Mutating a minibinder against a radical SAM core domain-containing protein

The binder covers a short helix on the target, a radical SAM core domain-containing protein, along with the surface on either side of it. The helix offers a cysteine and leucines to pack against, and around them lie polar side chains and a loop tyrosine.

The target sequence, which may be one domain of the protein: MNIYHITYSPVSKTACLYFRGCNFACKGCVRRKESQDIHLKEAFAQPGTSVRFLTLMEVMRRLNKVEVQNAVFMGGEPTIDPKLPDLAKLIHKELGANNILLTNGFILPPLEHVDEACLSLKALDNCLHLDFTGKSNHKTLENFVKYYRSIKLRSESILIPGYIDCEEIEKIARFIADVNPNIPYRIDGYIPVPGASWRRPTSEEVDKAVNVARRHLTNVSCLKGSEGLQGEVVKIF

The starting minibinder, 74 residues long: MREEIKSILRKVASQSSATEFFKKIAKRLDDDIDLDELVAILFVMLHQRYGIPIEELRKMSPEERVELAKRKLS

Predicted starting complex, target first:
Amino acid sequence: MNIYHITYSPVSKTACLYFRGCNFACKGCVRRKESQDIHLKEAFAQPGTSVRFLTLMEVMRRLNKVEVQNAVFMGGEPTIDPKLPDLAKLIHKELGANNILLTNGFILPPLEHVDEACLSLKALDNCLHLDFTGKSNHKTLENFVKYYRSIKLRSESILIPGYIDCEEIEKIARFIADVNPNIPYRIDGYIPVPGASWRRPTSEEVDKAVNVARRHLTNVSCLKGSEGLQGEVVKIF
Amino acid sequence: MREEIKSILRKVASQSSATEFFKKIAKRLDDDIDLDELVAILFVMLHQRYGIPIEELRKMSPEERVELAKRKLS
């Protein structure tokens, strides 16, 4: 497995499984700044180090030590790991947990044992999408519809002032609304990373983007930055 | 327009300063690439290689972007 990090929240009984590697090359990828869970007390304290990957059975041994009600597949891009469907199956069969996939949507894997997906829509304008990620959005947009028809789906986008801004957020919101206006949509404020020149949006800029999206969607939320609570998550790998 | 964009991108990919992104794109140019994707690649080339601001490019038609690229390559 390409899993290099696992965290657990006792409050929500949620394990986050962090996959290494991505098929996108996003200019503002937070994993370049922090490879570990951002809710850990030591987050942002160390540069990246060499990683050790777990076997499927080593992952299951770690998860069996705690009560897991939700497993979140995240990090880079979990769908590039060919063993992801096998892991999801074992989690269902051995733990009875709810499997949640965070994905850029470029790959549509077998979803039989995936209960929910959160699909990140980077941009609707293909010129911006290609500039930001290095990939065309055509497969992601096509797969958005297929994910929606297969499993429970939510979506999210990053607000980057002067780049992926309110006009672009509204285009994304209209696309989602054409599929189903009730699909939950979360707008995340950009977090600055080394090598990218973009700034963090203000609270007011995030609120404006939320209001624009609400013209088309019934369920819009946001994260403005450092809302996470430290100490709510423990590292189990 | 399709063939003009392909010609421009092959020329860019042949330059010694070409990034791996454009070298990989050049290998795909003989494939049946969607015109919308070719337009997006031209846009990225103008922005990333020649520093043209995104807001300026978004005001141009694809045809105007082709003409700009020809000037930059001449």

Binder helix 3 supplies most of the starting interface. Its A40, I41, F43 and V44 cover the patch around target C127 and L130, with D36 and E37 at one end and Q48 at the other. Binder F21 joins in from helix 2, and I54 and R58 from helix 4.

All structures and binding effects here are predictions, so experiments could show something different. Each variant is built on and compared with the reference, meaning the best design so far.

A40V sends computed binding far down. Binder A40 sits in helix 3 against target N126, C127 and L130, and with valine there the binder has no reliable placement. The likely reason is space: alanine lets the helices approach closely, while a branched side chain would hold them apart. The starting design remains the reference.

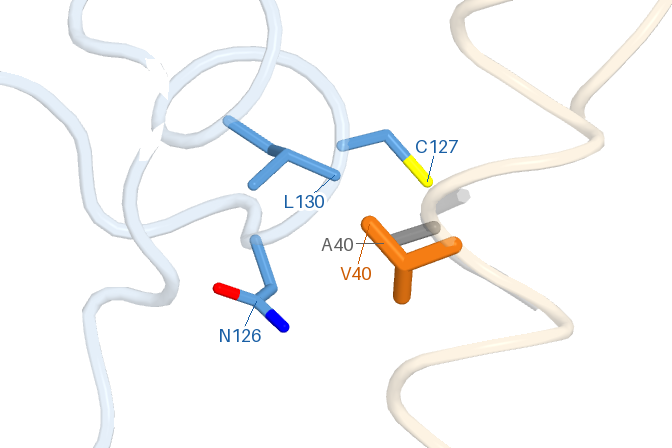
Binder A40V beside target N126, C127 and L130, with the old side chain in gray, the new one in orange and target residues in blue. Dashes in these pictures mark polar contacts in a single prediction; only those that persist from model to model count as bonds in the text.

With V44Y, the modelled interaction gets much weaker. Binder V44, a turn further along helix 3, rests against target L130 and D131. The tyrosine variant yields no convincing complex, which suggests that a large ring cannot fit where the compact valine does. V44 stays.

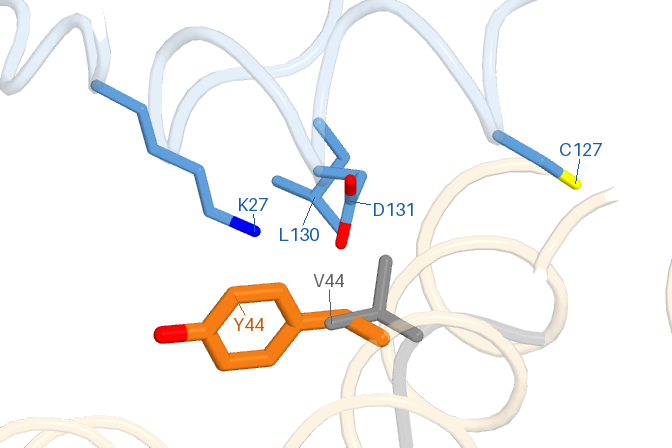
Binder V44Y with target K27, C127, L130 and D131.

H47N lowers computed binding sharply and is dropped. Histidine and asparagine both only graze target D131 from this helix 3 position, so the local contacts explain little. Elsewhere, binder I54 loses its packing against target L128, and binder R58 loses its salt bridge to target E168. The mutation may therefore act indirectly, through the seating of helix 4.

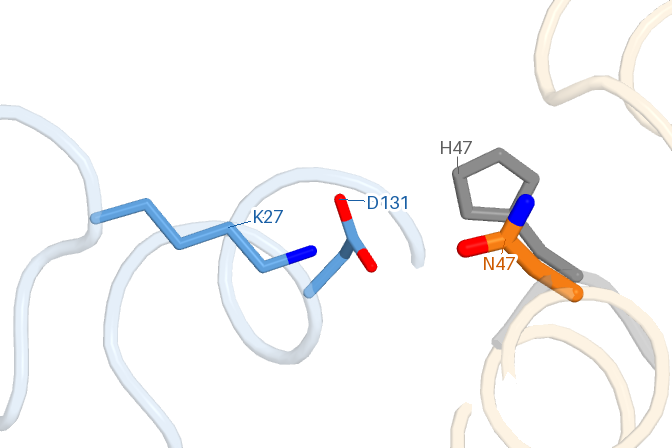
Binder H47N near target K27 and D131.

I54V makes the modelled interaction stronger. In helix 4, isoleucine contacts target L128 and Y163, whereas the shorter valine keeps only Y163. Binder R58 now lies against L128, and binder E37 stops packing against target S136. Removing a methyl group plausibly lets the arginine's long nonpolar stem settle onto the leucine. This variant becomes the reference.

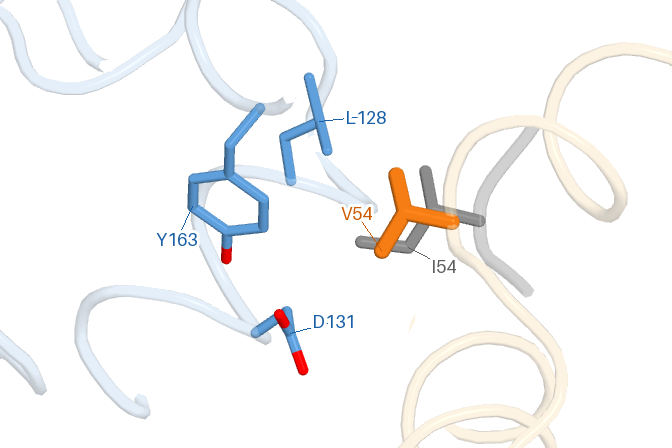
Binder I54V with target L128, D131 and Y163.

I52V leaves computed binding about level. Neither side chain makes lasting contact with the target from this binder loop. Binder Q48 gains a hydrogen bond to the backbone of target D131 while binder R58 loses its packing on target L128, with no clear net benefit. The reference keeps I52.

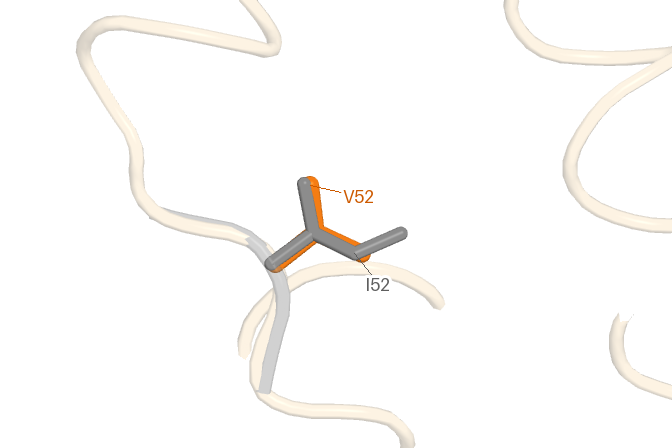
Binder I52V, with no target residue close enough to draw.

Computed binding goes down with F21I. The phenylalanine reaches from binder helix 2 to target L130, and isoleucine does not maintain that contact. The lost packing may contribute, but so may the fit of a beta-branched side chain within the binder's own helix. The mutation is not kept.

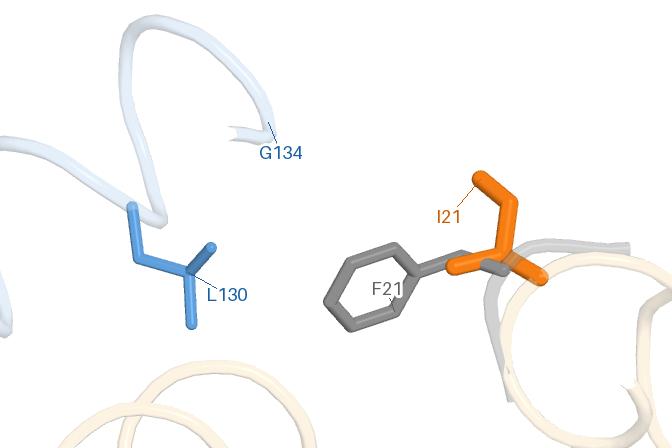
Binder F21I with target L130 and G134.

F21E/Q48E raises computed binding, and both mutations enter the reference. The contacts do not explain the gain. Binder E21 gives up the packing against target L130, and in helix 3, E48 trades the glutamine's hydrogen bond to target D131 for a negative charge close to that same aspartate. Target K27 is nearby and might compensate, but neither mutation is tested alone, so neither can take the credit. Evidently the design can do without a ring at position 21.

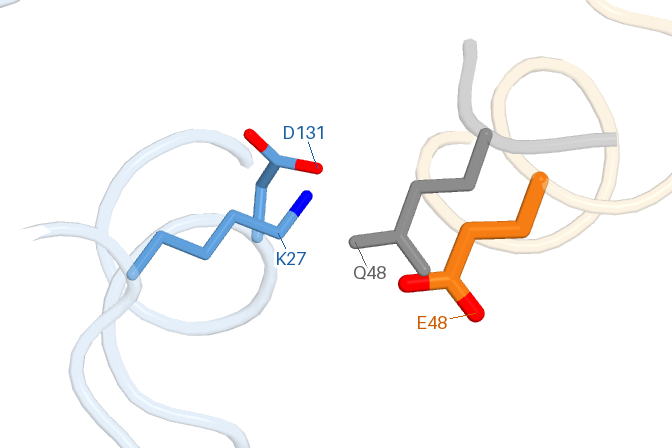
Binder Q48E with target K27 and D131.

For E37F/A40L, the modelled interaction is far weaker. In the reference, binder E37 only brushes target N126, S136 and H138, while A40 fits against target N126, C127 and L130. With both replaced, no dependable binding mode emerges. Crowding by leucine would agree with the A40V result, though a phenylalanine facing polar groups could also do harm. Both are discarded.

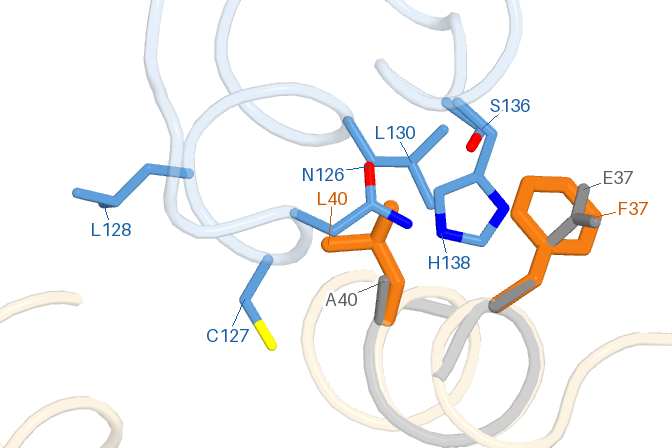
Binder E37F/A40L laid onto the earlier design's pose, with target N126, C127, L128, L130, S136 and H138.

I52V, now on the reference carrying F21E/Q48E/I54V, again leaves the modelled interaction essentially unchanged. The loop residue has no persistent target partner before or after, so trimming it probably matters little to the interface. It is not carried forward.

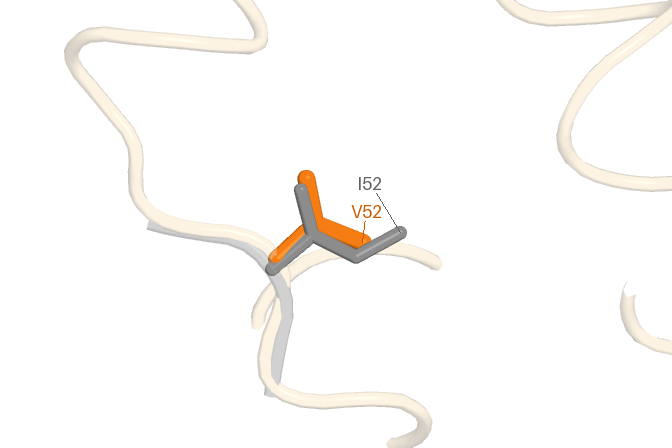
The binder's I52V mutation, with no target residue near enough to be shown.

R28S makes no appreciable difference to computed binding. This helix 2 position does not engage the target steadily as either arginine or serine. Binder E37 does pick up hydrogen bonds to target N126, S136 and H138, a reminder that extra bonds in a model need not bring a better predicted result. The reference retains R28.

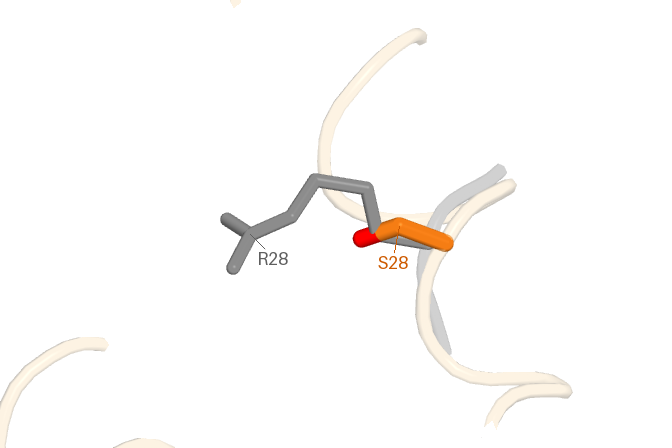
Binder R28S, with no target residue within drawing range.

F43A/R65H takes computed binding down steeply, and the pair is rejected. Binder F43 in helix 3 lies against target C127, which R65 in helix 5 only skims. After the mutations, the binder's position on the target is uncertain. Losing the ring's nonpolar surface is a reasonable explanation, but its effect cannot be separated from that of R65H.

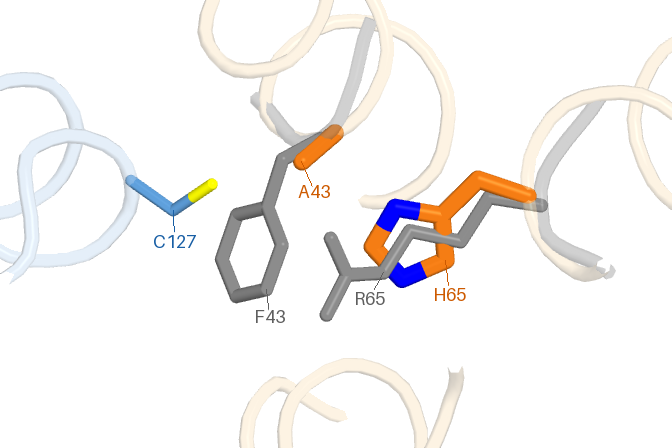
Binder F43A/R65H laid onto the earlier design's pose, with target C127.

The modelled interaction becomes much weaker with R58E. Binder R58 rests on target L128 and donates a hydrogen bond to the backbone of target Y163, whereas the glutamate variant has no well-defined docking. Glutamate is shorter, cannot donate that bond, and would bring negative charge toward target D125 and E168, the arginine's salt bridge partners in the starting design. Any of these could contribute, and R58 stays.

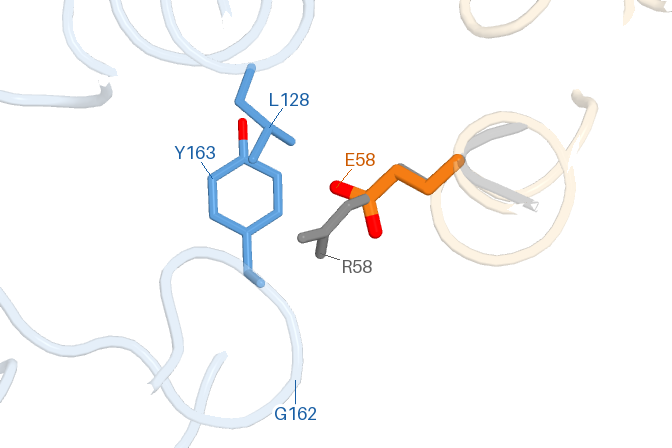
Binder R58E laid onto the earlier design's pose, with target L128, G162 and Y163.

A40F causes a large fall in computed binding. The close fit of alanine against target N126, C127 and L130 gives way to a complex that cannot be placed with confidence. Valine, leucine as part of a pair, and now phenylalanine all point to a site with little room beyond a methyl group. Alanine is retained.

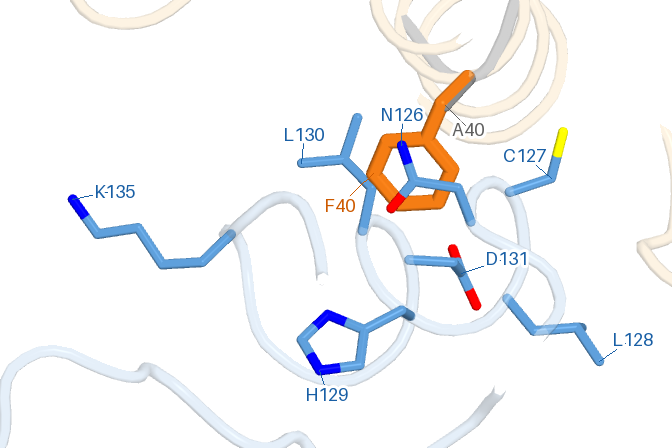
Binder A40F laid onto the earlier design's pose, with target N126 through D131 and K135.

With D36Q/R58Y, computed binding drops a long way. The binder adopts a different pose, in which Q36 has no stable partner, whereas D36 hydrogen bonds to target N126 and H138 and packs against the histidine. Binder Y58 merely grazes target L141, replacing the arginine's contacts with target L128 and Y163. Both ends of the interface change together, so the blame cannot be divided. The reference stands.

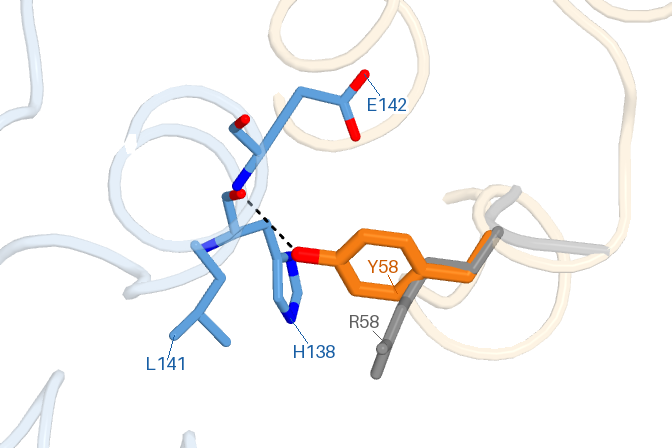
Binder R58Y with target H138, L141 and E142, the old binder laid onto the new pose.

E37D strengthens the modelled interaction. Where glutamate makes only glancing contact with target N126, S136 and H138, aspartate hydrogen bonds to N126 and S136. Its helix 3 neighbour D36 also gains packing against target N126. The charge is the same, so the benefit probably comes from geometry, with a shorter, less flexible side chain holding the carboxylate near its partners. E37D joins the reference.

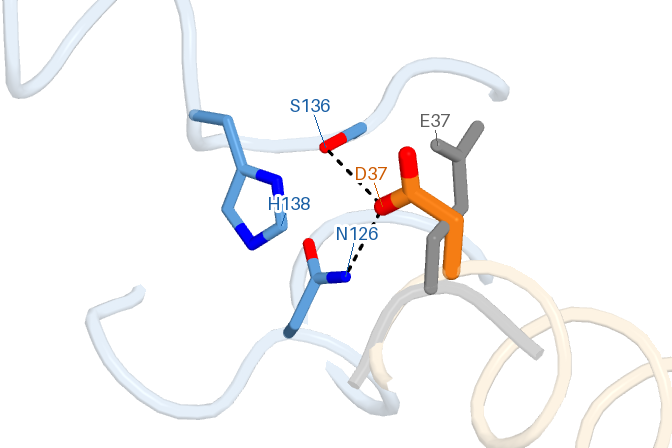
Binder E37D with target N126, S136 and H138.

D36P brings computed binding down and is not adopted. Aspartate hydrogen bonds to and packs against target N126 and H138, while proline offers only a backbone hydrogen bond to N126. Binder D34 also loses its contact with target H138, and binder D37 swaps its hydrogen bond from target S136 to H138. That rearrangement apparently does not make up for the missing carboxylate.

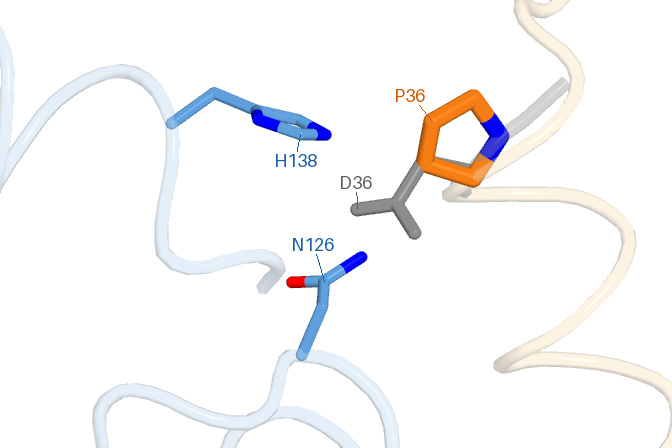
Binder D36P with target N126 and H138.

D37F weakens the modelled interaction greatly. A phenyl ring cannot form the aspartate's hydrogen bonds to target N126 and S136, and the variant has no trustworthy bound arrangement. A bulky nonpolar group seems poorly suited to this polar edge, consistent with the earlier pair containing E37F. D37 remains.

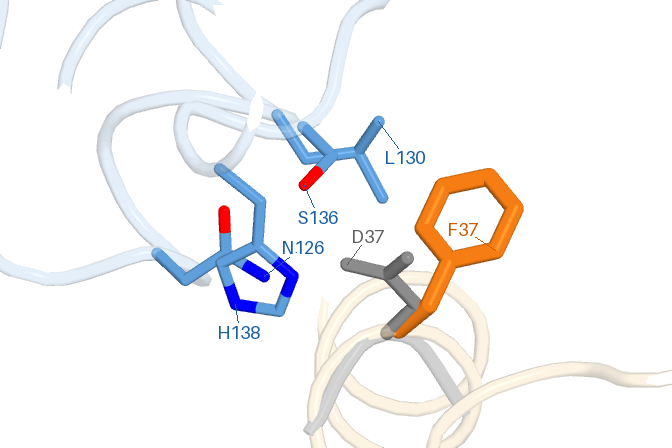
Binder D37F laid onto the earlier design's pose, with target N126, L130, S136 and H138.

The best design overall is F21E/E37D/Q48E/I54V, with a confidently predicted interface and computed binding far above that of the start.

Its sequence: MREEIKSILRKVASQSSATEEFKKIAKRLDDDIDLDDLVAILFVMLHERYGIPVEELRKMSPEERVELAKRKLS

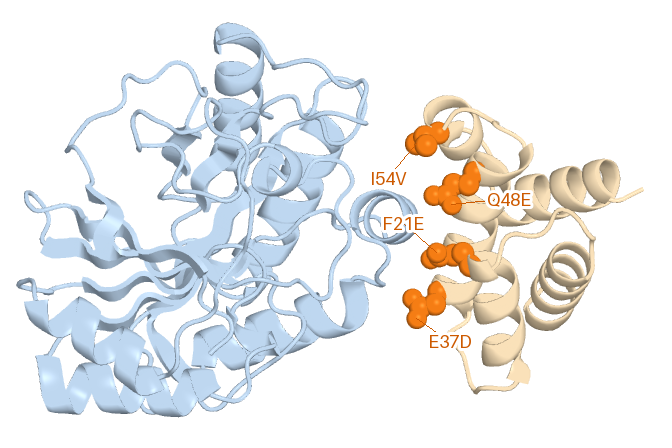
The whole final complex, with the target in pale blue, the binder in pale orange and side chains that differ from the start as orange spheres.

For this target, the predictions favor a closely fitted nonpolar centre on binder helix 3. That means alanine at 40 against target N126, C127 and L130, and compact valine at 44 against target L130 and D131. Beside them, binder F43 covers target C127 and binder I41 meets target L130, although F43 is mutated only in a pair and I41 never is.

At the polar edge, they favor short acidic side chains: binder D36 bonding to target N126 and H138, and binder D37 to target N126 and S136, with binder D34 resting on H138. On helix 4 they prefer valine at 54 against target Y163, and arginine at 58 to cover target L128 and reach the Y163 backbone. Binder E21 and E48 are supported only as a pair, with E48 forming a salt bridge to target K27 in the final model while remaining close to the like charge of target D131.

The mutations to avoid, going by these predictions, are added bulk at binder positions 40 and 44, a nonpolar ring at 37, proline at 36, isoleucine at 21 and a negative charge at 58. Binder H47 is also worth keeping, since asparagine there costs much computed binding despite how little either residue touches the target.